# Tuning a nanobody against a Sodalis leucine-rich repeat protein

The target is a leucine-rich repeat domain-containing protein from Sodalis, possibly just one domain of it. The site spans a face of strands, its bordering loops and nearby helices.

Target sequence: MSNDFVTSLPTSLKRLDLSSNYLTSLPQNISALPAGLEKLVLMNNKLTDIPETLFTLPASCEIYTVGNPIPAERKQQIKARINAPDYQGPR

Starting nanobody (VHH): QVQLQESGGGLVQAGGSLRLSCATSTHISSIKFMAWFRQAPGKEREFVAVLFWSDGDTDYANSVKNRFTISRDNAKNTVYLQMNSLKPEDTAVYYCAAIKSRRFLIDYDDFDNWGQGTQVTVSS

Co-folded model of the target and the binder:
Amino acid sequence: MSNDFVTSLPTSLKRLDLSSNYLTSLPQNISALPAGLEKLVLMNNKLTDIPETLFTLPASCEIYTVGNPIPAERKQQIKARINAPDYQGPR
Amino acid sequence: QVQLQESGGGLVQAGGSLRLSCATSTHISSIKFMAWFRQAPGKEREFVAVLFWSDGDTDYANSVKNRFTISRDNAKNTVYLQMNSLKPEDTAVYYCAAIKSRRFLIDYDDFDNWGQGTQVTVSS
């Protein structure tokens, strides 16, 4: 998935479902997703990590990354990040 | 806490169907995700299906796509799993699970409300 894909999305888009697409990574500009986005579904891909820019999405956005081969240590780091008192993204 | 109770499990021959039910507490309006998982003896618990409560959207594990359907009845505070074309490899304890307050679901162990499970046995 390219940076051009993210910037080509309609600004009114509420839901982006990319489940089961064999994605191995997300683009660094994932924070450029439409500001009104309410749901991002990335389940059942081949992601081994998520980019730090995902944490800058609006707090109201639902994000679903289950079913990806993210290492257990990295999953714990992500959970610690989203539970930190200063975190402003989706929990 | 959401209290979850599964029912509808049983013994069925290969090719048959079952419908599982998961009754929830009366306060399901704050639920974000409901899902079905299963665990066969000696295996890790695995994802089966998820329902996004806000809009009713669904997703499935590849092994059950086109055979299983997750659905809901808001008036009865109940989630269903319709299981068709059952195979011996579908034999497992099936659990329903829920998340109330999270918007970012990273892993299946993020579900914090679990039922006790219902046994499904598919004979050849």
């Amino acid at each position: 998935m390219s940076n051009d894909f993210v910037t080509s999305l309609p600004t009114s888009l509420k839901r982006l479902d990319l489940s089961s697409n064999y994605l191995t990574s997300l683009p660094q500009n994932i924070s450029a997703l439409p500001a009104g986005l309410e749901k991002l579904v990335l389940m059942n891909n081949k992601l081994t990590d998520i980019p730090e820019t995902l944490f800058t999405l609006p707090a109201s956005c639902e994000i679903y990354t289950v079913g990806n081969p993210i290492p257990a240590e990295r999953k714990q780091q992500i959970k610690a990040r989203i539970n930190a008192p200063d975190y402003q993204g989706p929990r | 806490q959401v209290q979850l109770q599964e029912s509808g499990g049983g013994l069925v021959q290969a090719g048959g169907s079952l419908r599982l039910s998961c009754a929830t507490s009366t306060h399901i309006s704050s639920i974000k995700f409901m899902a079905w998982f299963r665990q066969a003896p000696g295996k890790e618990r695995e994802f089966v299906a998820v329902l996004f409560w806000s809009d009713g959207d669904t997703d499935y594990a590849n092994s059950v796509k086109n055979r299983f359907t997750i659905s809901r009845d808001n008036a009865k505070n109940t989630v269903y799993l319709q299981m068709n074309s059952l195979k011996p490899e579908d034999t497992a304890v099936y659990y329903c699970a829920a998340i109330k307050s999270r918007r970012f679901l990273i892993d299946y162990d993020d579900f914090d409300n679990w039922g006790q499970g219902t046994q499904v046995t598919v004979s050849s």

Numbering is sequential along each chain, with no antibody scheme. All structures are computer models of the binder with its target, so every outcome is a prediction and none is a measurement. Each design is compared with the incumbent, the best so far, and swaps are always in the binder.

## 1. F52W

F52W, in CDR2, improves predicted binding and becomes the incumbent. Phenylalanine already rests against target K39 and Y64. Tryptophan keeps both, reaches target V41 and hydrogen-bonds to target E62 and Y64. A larger ring with a hydrogen-bond donor seems to suit this partly polar patch.

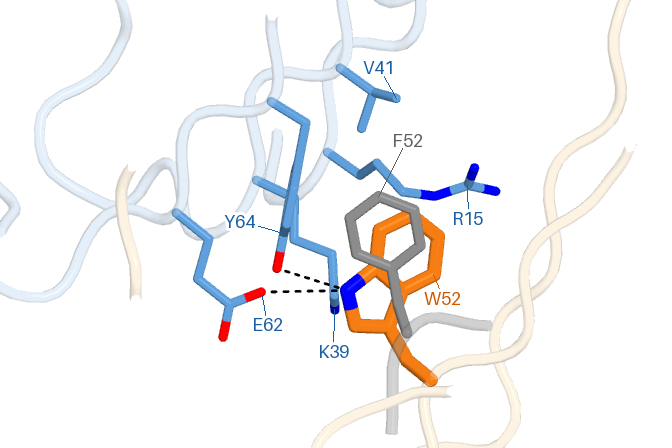
F52W near target K39, V41, E62 and Y64, with the old side chain gray, the new one orange and target residues blue. Throughout, dashed lines are the polar contacts of just the one model drawn; the discussion ignores those that don't recur across predictions.

## 2. D59L, D109Y, D110E

With D59L, D109Y and D110E, predicted binding is reduced. In CDR2, leucine removes a like-charge pairing with target D17 but gains little contact. In CDR3, E110 keeps the salt bridge to target K79 while Y109 loses it, a plausible cost.

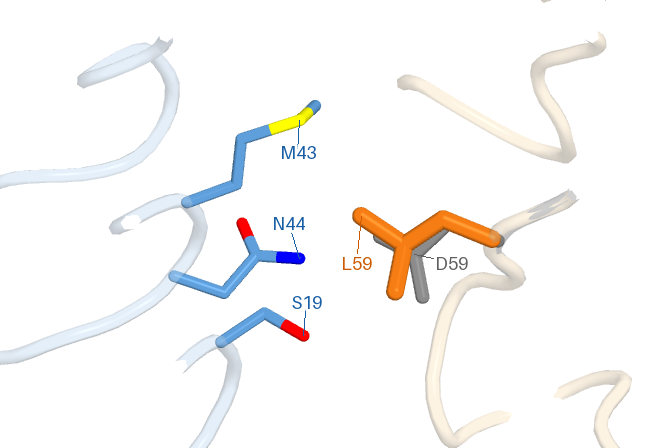
D59L near target S19, M43 and N44, with the old binder overlaid on the new pose.

## 3. F33L, M34V, L105I

F33L, M34V and L105I outperform in silico and are carried forward. In CDR1, L33 still contacts target Y64, and residue 34 stays off the interface. In CDR3, I105 keeps the backbone pairing with target I63 and T65 and adds packing against target V66. Isoleucine's preference for extended backbones may help, though no swap is isolated.

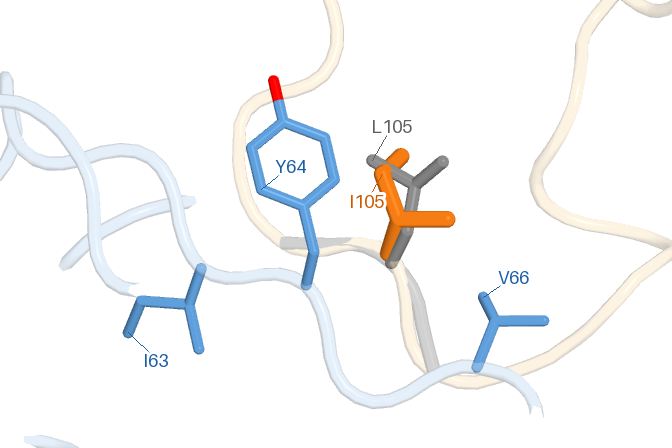
L105I beside target I63, Y64 and V66.

## 4. L33F, R102F, D110N

Predicted binding falls sharply with L33F, R102F and D110N. No reliable pose emerges, so the new contacts are unknown. F33 was tolerated earlier, which points toward the new aromatic at 102 or the loss of the charge that paired D110 with target K79.

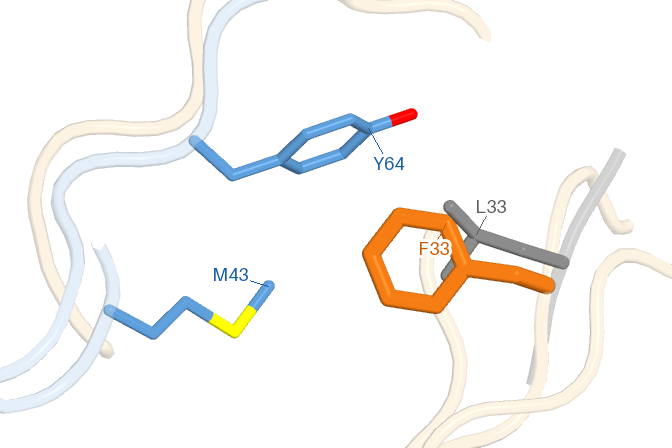
L33F near target M43 and Y64.

## 5. F104Y, I105L, I106H

F104Y, I105L and I106H underperform heavily in silico. Binder F104 had filled a hydrophobic pocket around target F55, I63 and I82. Now all three CDR3 residues only graze the target, and the backbone pairing at 105 is gone. Since L105 paired well before, the two more polar replacements are likelier causes.

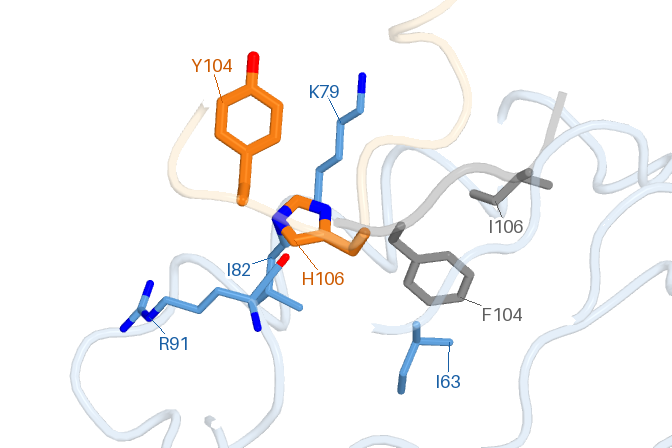
F104Y and I106H near target I63, K79, I82 and R91, with the old binder overlaid on the new pose.

## 6. D57S, R103K, I105Y

D57S, R103K and I105Y greatly reduce predicted binding. The complex cannot be modeled with confidence, leaving the cause open. Serine cannot make D57's salt bridges to target R15 and K39, and the other swaps alter both CDR3 residues that pair with the backbone of target I63.

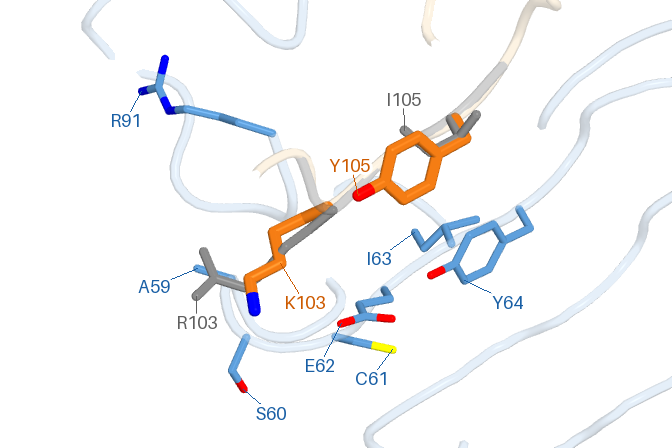
R103K and I105Y along target S60, E62, I63 and Y64.

## 7. W52Q, D59N, F104W

For W52Q, D59N and F104W, predicted binding is reduced. Q52 keeps the hydrogen bond to target E62 but loses the ring's packing, and N59 makes only faint contact. W104 does fit the pocket, touching target I50, L54, F55, I63, I78 and I82. Given design 1, losing W52 is a reasonable suspect.

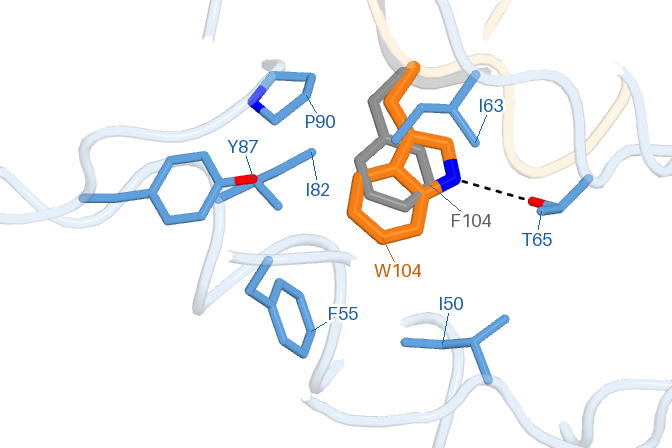
F104W among target I50, F55, I63, T65 and I82.

## 8. L33W, D57E, I106N

The design with L33W, D57E and I106N underperforms by a wide margin in silico. W33 and N106 gain hydrogen bonds to target Y64 and T65, respectively. However, E57 loses both salt bridges despite keeping its charge, and N106 leaves target K75. Aspartate's shorter reach may matter at 57.

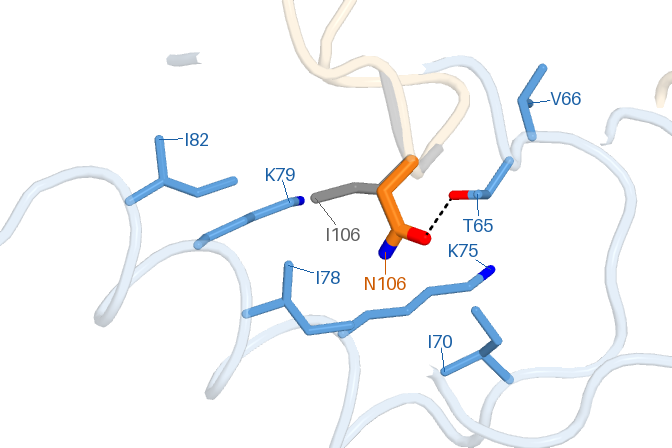
I106N near target T65, K75 and I78.

## 9. D55L, F104Y, Y108H

D55L, F104Y and Y108H leave predicted binding much reduced. L55 gives up CDR2's salt bridge from this position to target K39, while H108 still meets target V66. Y104 lies outside the pocket, against target S60, E62, P90 and R91, perhaps because its hydroxyl is costly to bury.

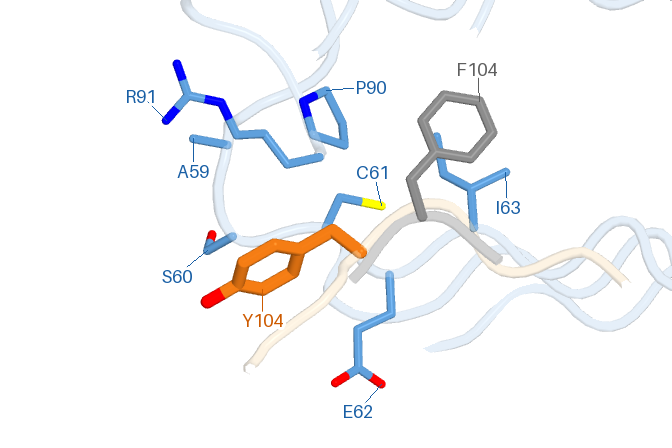
F104Y near target S60, E62, P90 and R91.

## 10. F104Y, Y108I, F111R

Combining F104Y, Y108I and F111R brings a large drop in predicted binding. The pose shifts, and Y104 hydrogen-bonds to target N83, away from target F55 and I63. I108 retains target V66, which R111 no longer touches. Tyrosine again fails to sit where phenylalanine did.

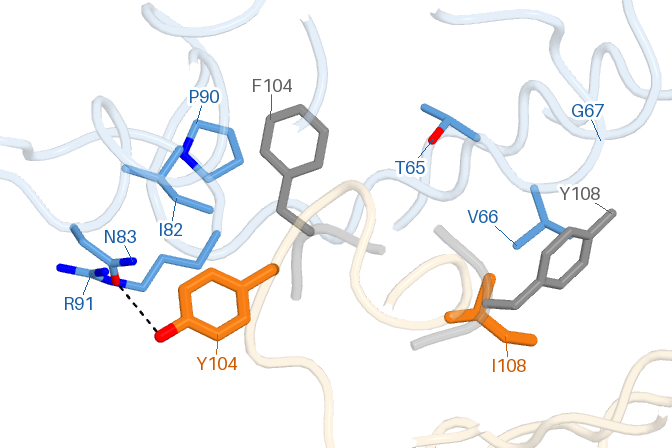
F104Y and Y108I near target V66, I82 and N83.

## 11. W53L, R102G, I106V

Predicted binding improves with W53L, R102G and I106V, making this the incumbent. The contacts do not explain why. Residue 53 stays off the target, residue 102 still just brushes target R91, and V106 rests more lightly on target K75 and I78 than isoleucine did.

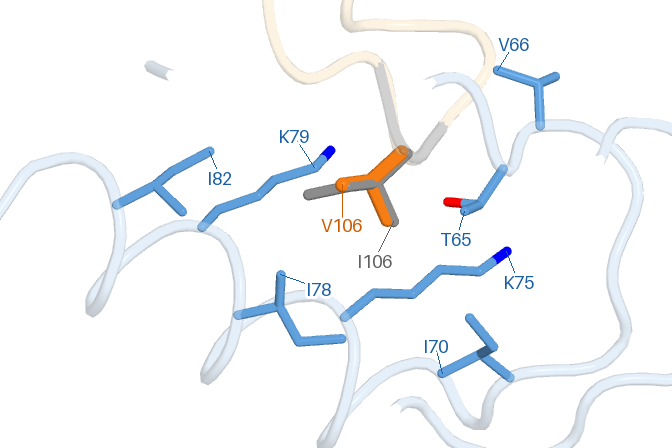
I106V near target T65, V66, K75, I78 and K79.

## 12. D57N, D110Y, F111I

D57N, D110Y and F111I strongly underperform in silico. Neutral N57 touches target R15 but loses the salt bridges to it and to target K39. Y110 loses target K79, and I111 makes no stable contact. Removing two acids facing basic residues probably contributes.

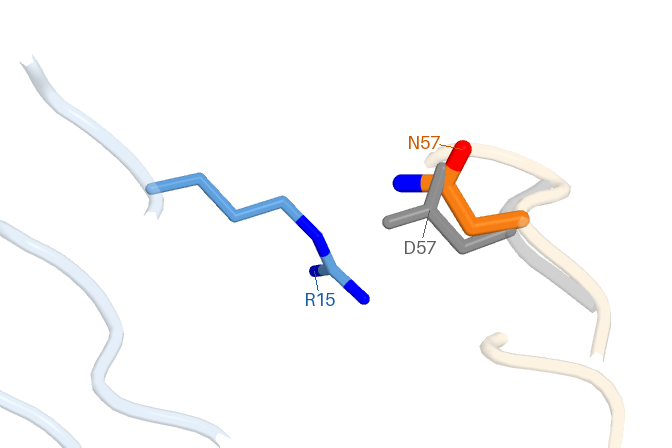
D57N beside target R15, with the old binder overlaid on the new pose.

## 13. V50P, I99V, F111S

With V50P, I99V and F111S, predicted binding is far lower. None of the original side chains had much target contact, yet binder K32 now loses target E62 and binder F37 loses target V66. The cost may be indirect, through the nanobody's own shape.

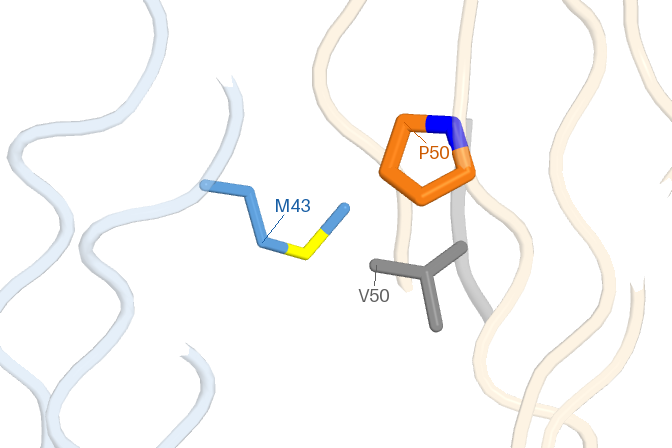
V50P near target M43.

## 14. D57S, V106I, D112A

D57S, V106I and D112A underperform in silico. I106 packs more fully against target K75, I78 and K79, and residue 112 remains out of contact. S57 trades two salt bridges for a hydrogen bond to target R15, and binder D107 loses its bridge to target K79. Those losses may outweigh the packing.

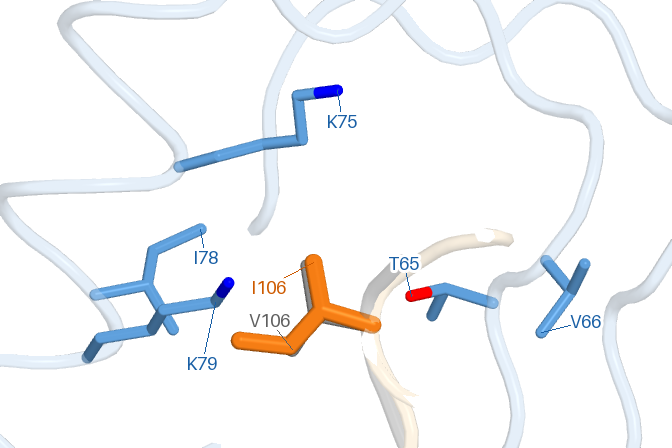
V106I near target V66, K75, I78 and K79.

## 15. D59K, D107V, D110E

Predicted binding drops steeply with D59K, D107V and D110E. K59 forms a salt bridge with target D17, and E110 keeps target K79. V107, however, cannot bridge to target K75 and K79, and the pose shifts. One new charge pair apparently does not compensate.

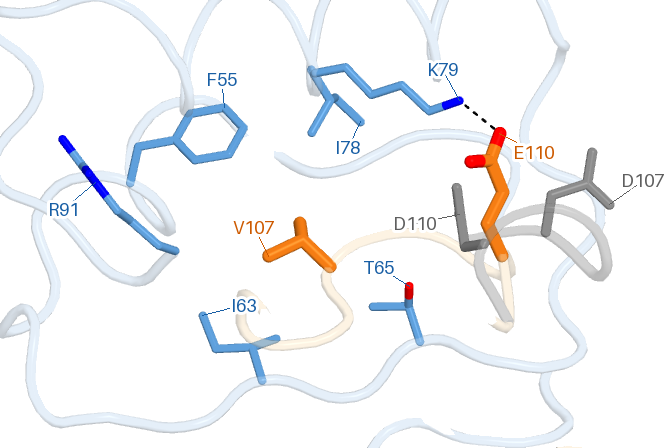
D107V and D110E near target T65, I78 and K79, with the old binder overlaid on the new pose.

## 16. F111G

F111G alone greatly reduces predicted binding. Binder F111 only skims target V66, yet without it binder K32, F37 and F47 lose contacts with target E62, V66 and N44, respectively. The ring likely braces CDR3 against the framework, which would also fit the results with arginine, isoleucine and serine here.

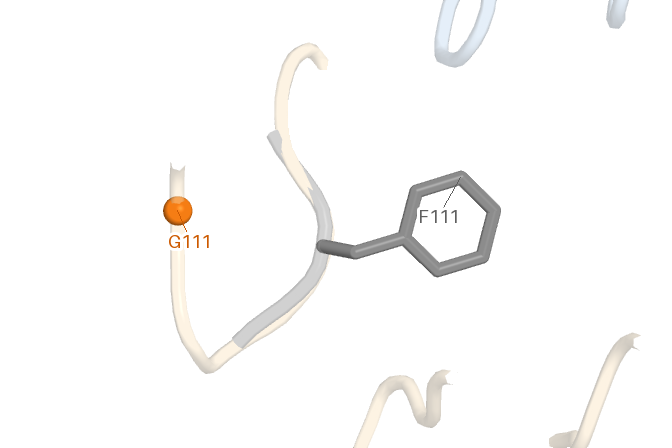
F111G, with the old binder overlaid on the new pose and no target residue close enough to draw.

## 17. D55F, T58S, D59K

The CDR2 swaps D55F, T58S and D59K fall far behind in silico. K59 again pairs with target D17 but lacks D59's hydrogen bond to target S19. F55 in the binder replaces the salt bridge to target K39 with packing, and S58 loses a backbone hydrogen bond to target R15. Fixing the apparent charge mismatch is again insufficient.

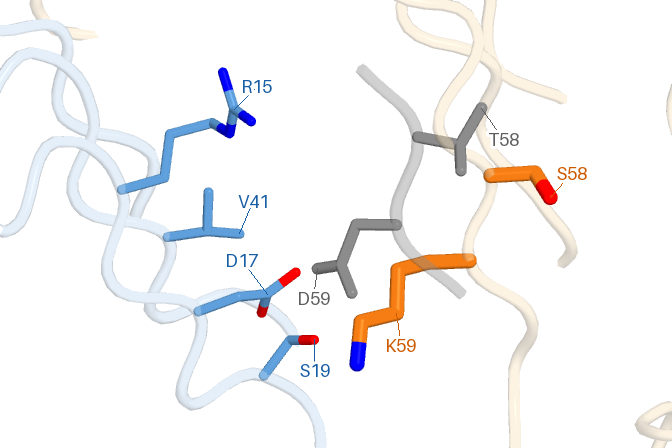
D59K and T58S near target R15, D17 and S19.

## 18. D59E, R103S, I105G

D59E, R103S and I105G cut predicted binding substantially. E59 still faces target D17 but loses target S19. S103 gives up arginine's contacts with target S60 and E62, and G105 loses both packing and backbone pairing. Flexible glycine probably holds this strand poorly.

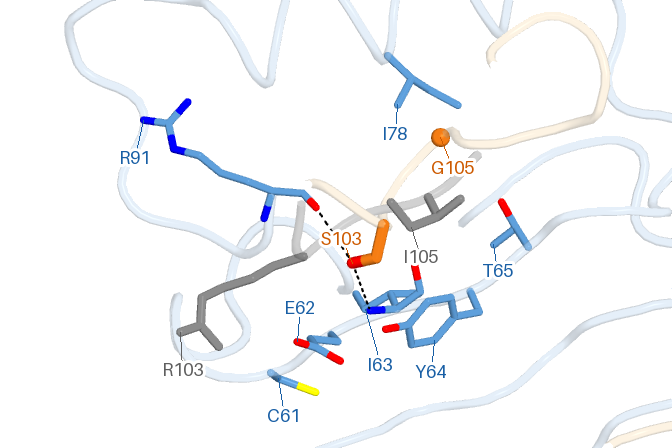
R103S and I105G near target E62, I63, Y64 and T65.

## What this target wants

The overall best is design 11, which carries F33L, M34V, F52W, W53L, R102G, L105I and I106V. It far outperforms the start in silico, with a confidently modeled interface.

Final sequence: QVQLQESGGGLVQAGGSLRLSCATSTHISSIKLVAWFRQAPGKEREFVAVLWLSDGDTDYANSVKNRFTISRDNAKNTVYLQMNSLKPEDTAVYYCAAIKSGRFIVDYDDFDNWGQGTQVTVSS

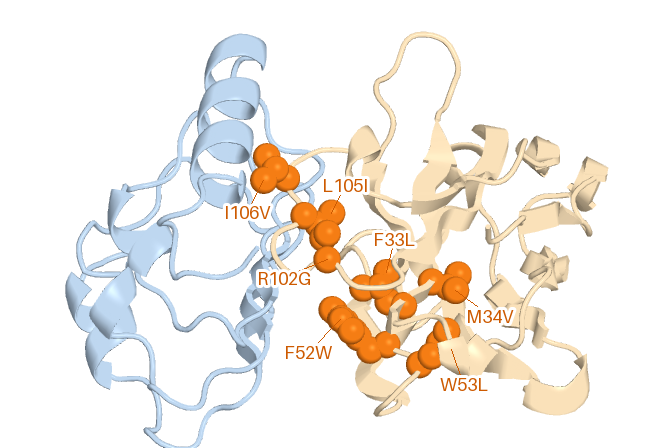
The final complex, with the target pale blue, the binder pale orange and side chains that differ from the start as orange spheres.

The predictions favor a CDR3 that pairs its backbone with target I63 and T65. That means arginine at binder 103 facing target E62, phenylalanine at 104 in the hydrophobic pocket, and isoleucine at 105 against target Y64 and V66. A small aliphatic residue suits binder 106.

They also favor tryptophan at binder 52, with acids on both sides of the interface: binder D55 and D57 for target K39 and R15, and binder D107, D109 and D110 for target K75 and K79. Binder F111 is worth keeping despite its minimal contact.

The models argue against tyrosine at binder 104, glycine at 105 or 111, and neutralizing those acids. No design replacing binder D59 comes out ahead, even with target D17 so close. Only F52W and F111G are tested alone, so the other preferences are inferences from grouped swaps.